The target is a Fis family transcriptional regulator from Lachnospiraceae.

Target sequence: MKGKHRVIVSTKRLKYDFEIRRNITIIQGDSATGKTTLVDMIREAVNNPSGASVDLVCDKKCFVLDGTLWKEQLAAVSDSIVFIDEGNEFIKTIEFSKFIQNTDNYYVIVTRESLPALPYSVEEIYGIKTSGKYGRLEQKFNEFYRI

Starting binder sequence: SITRKDKMSAERIYEQIEFVLQMYRAKENVADAAEILIESLKIVLEDEIAGELRAVAKEVLELAKAMRANPNADLEGQFKNAQRKLERIIDRAQ

All structures and outcomes described here are computed predictions, not laboratory measurements.

## Candidate 1: Leu21His

Leu21His, in the binder's first helix, gives a poorer predicted binder than the starting design, which remains the incumbent. Neither leucine nor histidine makes a lasting contact with the target. The binder's Glu18 and Gln22 actually gain contacts with target Asn47, so the contacts do not explain the decline.

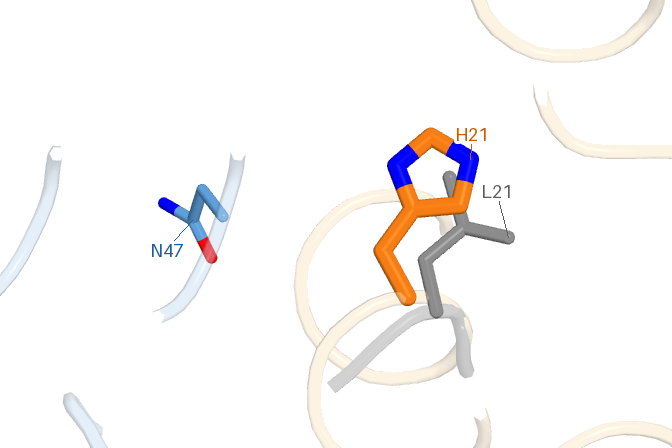
Leu21His near target Asn47, with the old side chain in gray, the new one in orange and target residues in blue. Throughout, dashed lines are the polar contacts of just the one model drawn; a bond that most other predictions lack is treated as absent in the text.

## Candidate 2: Gln22Lys

With Gln22Lys, the candidate is a far poorer predicted binder. In the incumbent, this first-helix glutamine lies against target Val46 and Phe63 and hydrogen-bonds to the backbone of Val64. With lysine, no reliable binding arrangement emerges. A neutral amide probably suits the site because it can meet the backbone without bringing a charge among hydrophobic side chains.

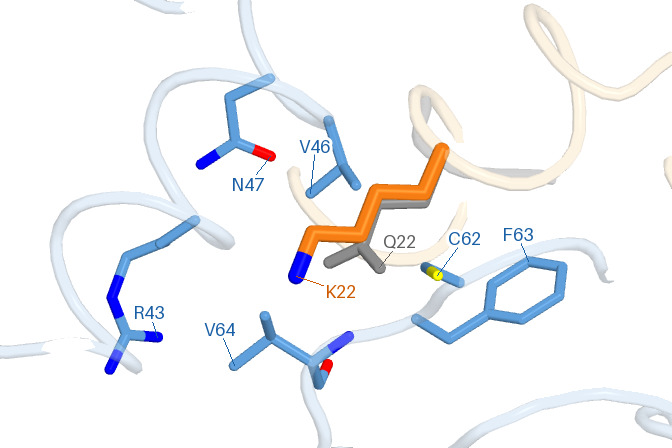
Gln22Lys among target Val46, Asn47, Phe63 and Val64, with the variant superimposed on the incumbent's pose.

## Candidate 3: Phe19Arg + Ala26Leu

Phe19Arg + Ala26Leu makes a much poorer predicted binder. Both positions are on the first helix, where Phe19 rests against target Gln73 and Val77, and Ala26 against Phe63. The altered binder cannot be placed with confidence. Arginine may disrupt a hydrophobic contact and leucine may crowd the target, but this candidate cannot separate the two effects.

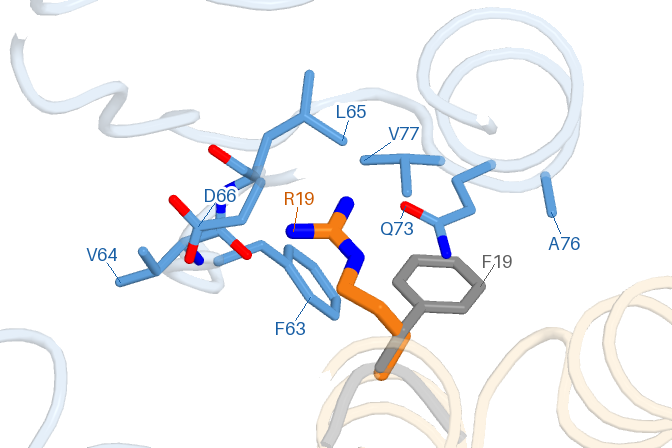
Phe19Arg near target Phe63, Gln73 and Val77, with the variant superimposed on the incumbent's pose.

## Candidate 4: Arg12Glu + Glu18Asn

Arg12Glu + Glu18Asn yields a better predicted binder and becomes the incumbent. Where Arg12 only grazes target Thr68, Glu12 settles against the Gly67–Thr68 loop and hydrogen-bonds to both the backbone and the side chain of Thr68. Asn18 rests against target Asn47, giving up the hydrogen bond that Glu18 makes there but removing a negative charge near target Asp66.

Elsewhere on the binder, Gln22 gains a hydrogen bond to Asn47, and Glu15 meets Asp66 despite their matching charges. The new loop bonds and the charge relief at position 18 could both help, and neither swap can take sole credit.

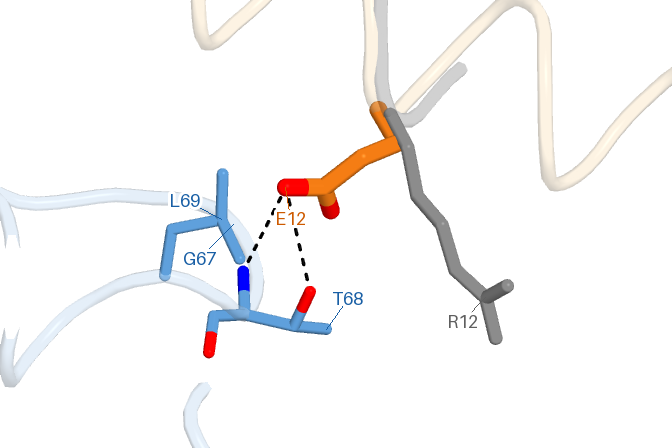
Arg12Glu beside target Gly67, Thr68 and Leu69.

## Candidate 5: Ser9Ala

Ser9Ala is a better predicted binder and is carried forward. Neither side chain at this first-helix position has a persistent target contact, and the binder's Ala26 loses a backbone hydrogen bond to target Lys61. The contacts therefore offer no explanation, although alanine's preference for helices might steady the binder.

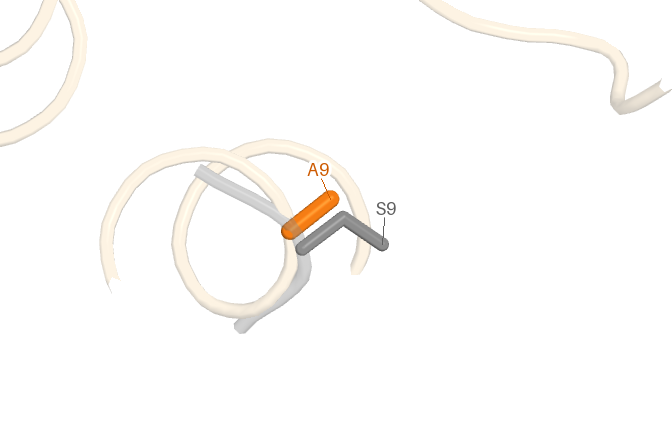
Ser9Ala, with no target residue close enough to show.

## Candidate 6: Glu11Lys

As a predicted binder, Glu11Lys is about level with the incumbent, so Glu11 stays. Neither residue engages the target, which probably explains why this spot on the first helix tolerates a charge reversal.

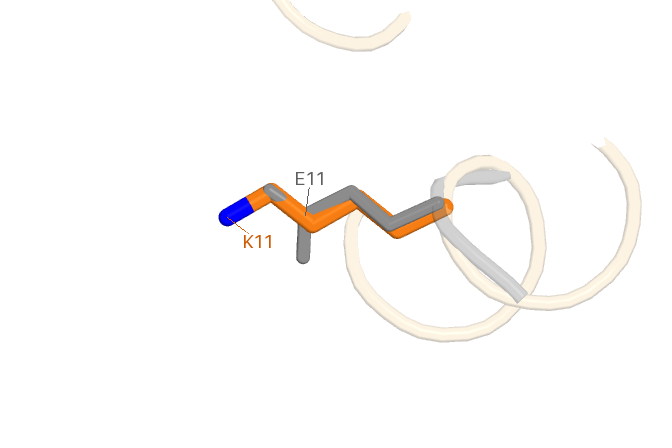
Glu11Lys, with no target residue near enough to appear.

## Candidate 7: Leu21His

Leu21His, now on a binder carrying Ala9, Glu12 and Asn18, produces a better predicted binder and becomes the incumbent. Leucine has no stable contact, whereas histidine lies against target Asn47 and Pro49. The binder's Tyr24 also reaches Pro49, and Glu15 reaches Gly67. Binder Arg25 trades its hydrogen bonds to the backbone of Val46 and Asn47 for one to the backbone of Ala45, while Ile36 loses touch with target Gln73.

The same swap is unfavorable in candidate 1, where histidine does not engage the target. Its value seems to depend on the surrounding residues, perhaps the neighboring Asn18, though that link is untested.

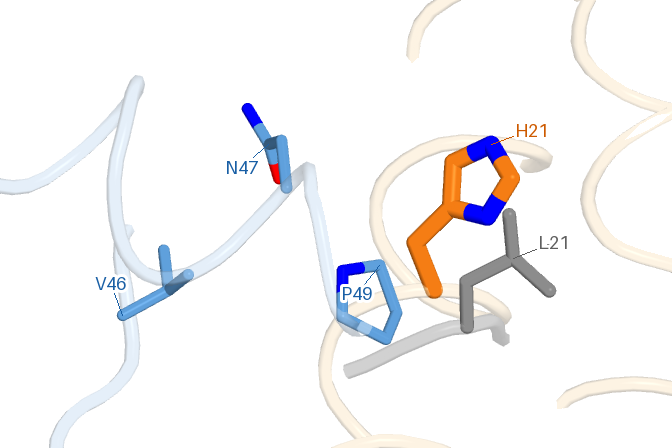
Leu21His beside target Val46, Asn47 and Pro49.

## Candidate 8: Met23Glu

Met23Glu leaves a far poorer predicted binder. Methionine on the first helix covers target Phe63 and Ala76. With glutamate, the binder adopts a different pose in which residue 23 touches target Ile94 instead. Burying a carboxylate on the original nonpolar patch is probably too costly.

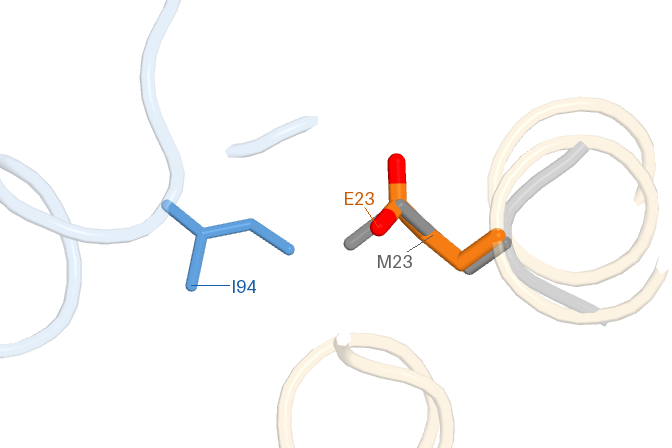
Met23Glu near target Ile94, with the old binder superimposed on the new pose.

## Candidate 9: Ala26Asp

The Ala26Asp candidate is a much poorer predicted binder. Alanine fits against target Lys61 and Phe63, while aspartate keeps only the Lys61 contact and forms no salt bridge with it. The binder's Glu15 also loses contact with target Gly67. A small nonpolar side chain appears to suit the aromatic ring of Phe63 better than a charged one.

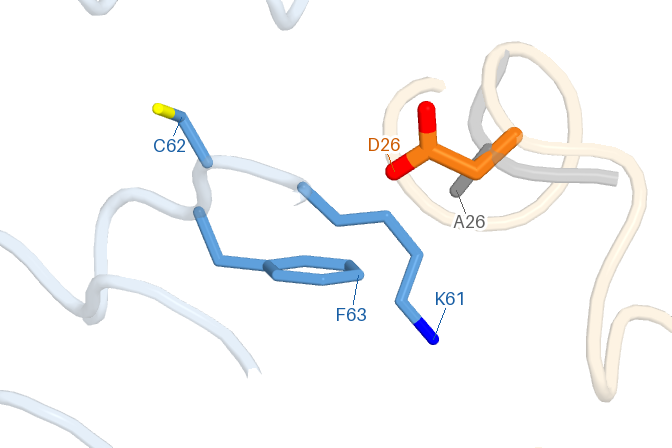
Ala26Asp beside target Lys61, Cys62 and Phe63.

## Candidate 10: Glu12Arg + His21Leu

Glu12Arg + His21Leu restores two starting residues and results in a far poorer predicted binder. Arg12 merely brushes target Thr68, without glutamate's hydrogen bonds, and Leu21 gives up the contacts with Asn47 and Pro49. The binder's Glu15 leaves target Asp66 and Gly67, although Arg25 regains its bond to the Val46 backbone. Candidate 7 suggests that losing histidine accounts for part of the drop, but the share of each swap is unknown.

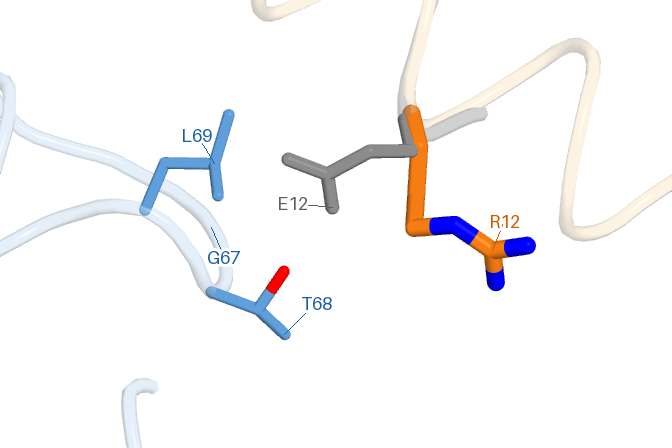
Glu12Arg beside target Gly67, Thr68 and Leu69.

## Candidate 11: Glu15Arg + Glu76Asp

A much poorer predicted binder comes from Glu15Arg + Glu76Asp. Arg15 keeps glutamate's contacts with target Asp66 and Gly67 and removes the clash of negative charges, yet forms no salt bridge. On the binder's fourth helix, Glu76 lies against target Pro49 and Ser50 and hydrogen-bonds to the serine's backbone and side chain. Asp76 loses all of this, plausibly because it is too short.

The binder's Asn18 and His21 also lose their contacts in the Asn47–Pro49 region, while Phe19 picks up target Leu65 and Glu28 picks up Phe63. Either swap could be behind the outcome.

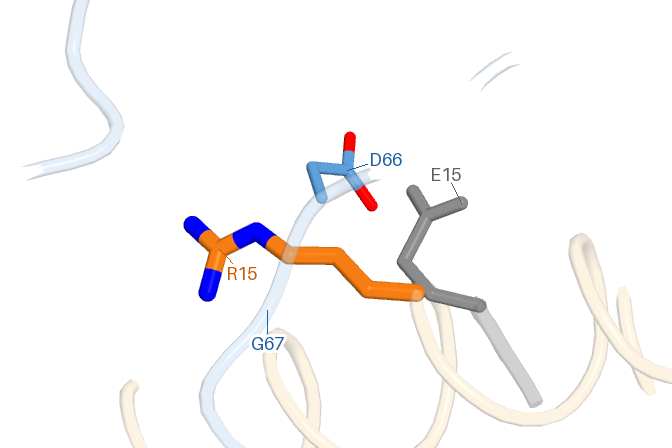
Glu15Arg beside target Asp66 and Gly67.

## Candidate 12: Glu12Phe

Glu12Phe is a poorer predicted binder. Phenylalanine finds a hydrophobic partner in target Leu69, but gives up the Gly67 contact and the hydrogen bonds to Thr68. The binder's Glu15 also loses touch with Asp66 and Gly67. Since arginine also fails to form those bonds, this loop seems to favor a hydrogen-bond acceptor over bulk.

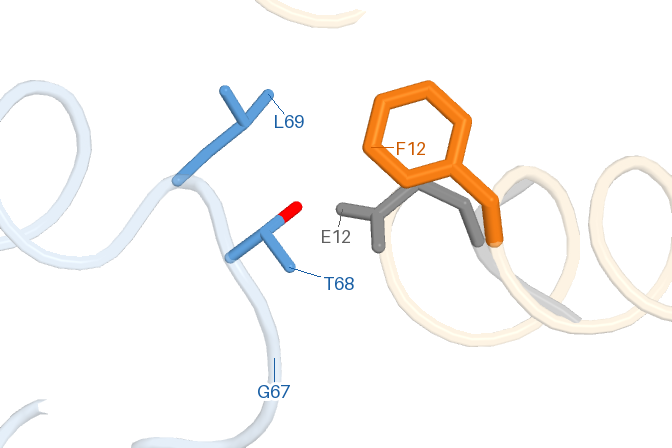
Glu12Phe beside target Gly67, Thr68 and Leu69.

## Candidate 13: Arg25Leu

Swapping in Arg25Leu gives a far poorer predicted binder. The first-helix arginine lies along target Val46 and Pro49 and hydrogen-bonds to the backbone of Ala45, whereas leucine keeps only Pro49. The binder's His21 gains a bond to the Asn47 backbone, but both it and Tyr24 lose Pro49, and Glu15 loses Gly67. Arginine's length and polar tip probably help seat this whole stretch of helix.

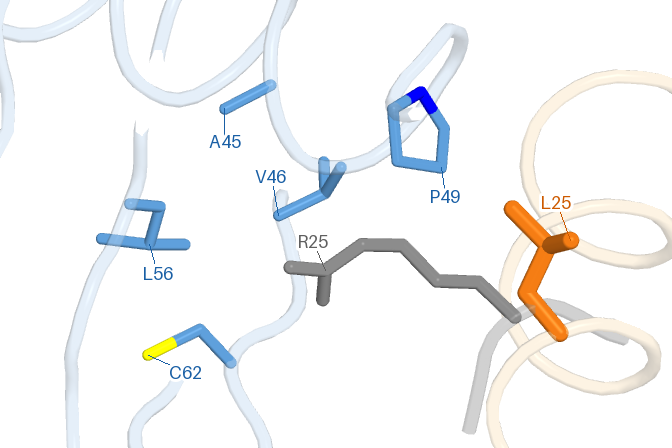
Arg25Leu near target Ala45, Val46 and Pro49.

## Candidate 14: Phe19Asp + Lys80Asn

With Phe19Asp + Lys80Asn, the design is a much poorer predicted binder. In the incumbent, Phe19 covers target Gln73 and Val77, and Lys80 on the fourth helix hydrogen-bonds to target Asn48 and the backbone of Asn47. The candidate has no dependable placement on the target. Aspartate may be too small and charged, and asparagine too short, but the effects are not separable.

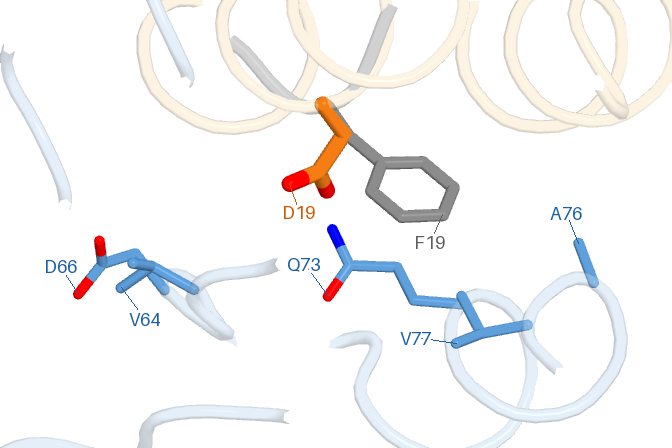
Phe19Asp near target Asp66, Gln73 and Val77, with the variant superimposed on the incumbent's pose.

## Candidate 15: Phe19Arg

Phe19Arg on its own makes a far poorer predicted binder. Without the ring against target Gln73 and Val77, no convincing complex forms. Every candidate with a charge here behaves this way, which suggests a need for a hydrophobic side chain. This swap could account for candidate 3 by itself, leaving the effect of Ala26Leu unknown.

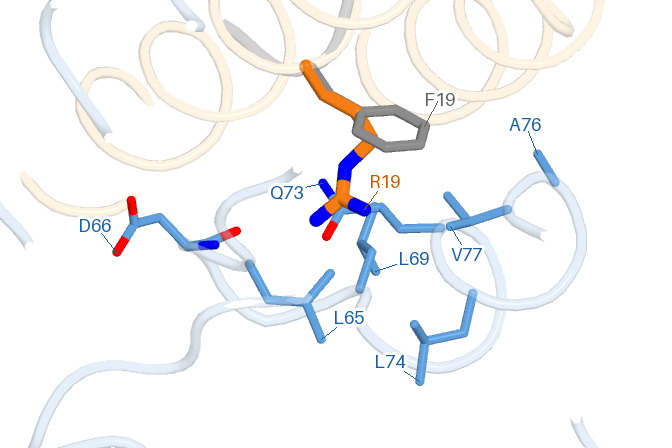
Phe19Arg near target Leu69, Gln73 and Val77, with the variant superimposed on the incumbent's pose.

## What the target favors

The best design is candidate 7, which carries Ser9Ala + Arg12Glu + Glu18Asn + Leu21His and is a far better predicted binder than the start.

Final binder sequence: SITRKDKMAAEEIYEQINFVHQMYRAKENVADAAEILIESLKIVLEDEIAGELRAVAKEVLELAKAMRANPNADLEGQFKNAQRKLERIIDRAQ

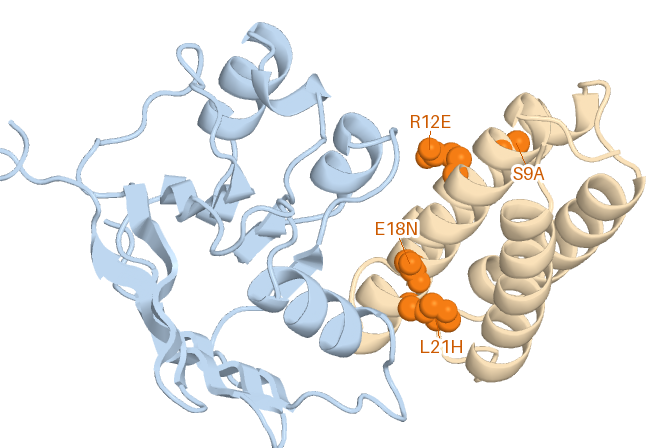
The final complex, with the target in pale blue, the binder in pale orange and side chains that differ from the start as orange spheres.

The predictions favor a first helix that presents a nonpolar center to target Phe63, Ala76 and Val77: aromatic Phe19, flexible Met23 and small Ala26. Alongside them, the binder's neutral Gln22 bonds to target Asn47 and the Val64 backbone.

Around that center, they favor polar side chains with the right reach. Binder Glu12 accepts hydrogen bonds from target Thr68, and Arg25 reaches the Ala45 backbone. His21 helps in the setting where it meets Asn47 and Pro49. Asn18 and the fourth-helix residues Glu76 and Lys80 also contact the target's Asn47–Ser50 stretch, though none is tested alone. Away from the interface, alanine is favored over serine at binder position 9, and position 11 accepts either charge.

The predictions argue against introducing charges at binder positions 19, 22, 23 and 26, and against trading the hydrogen bonds of Glu12 or Arg25 for hydrophobic contacts. A nearby opposite charge on the target is not enough to justify a swap, as Asp26 beside Lys61 shows.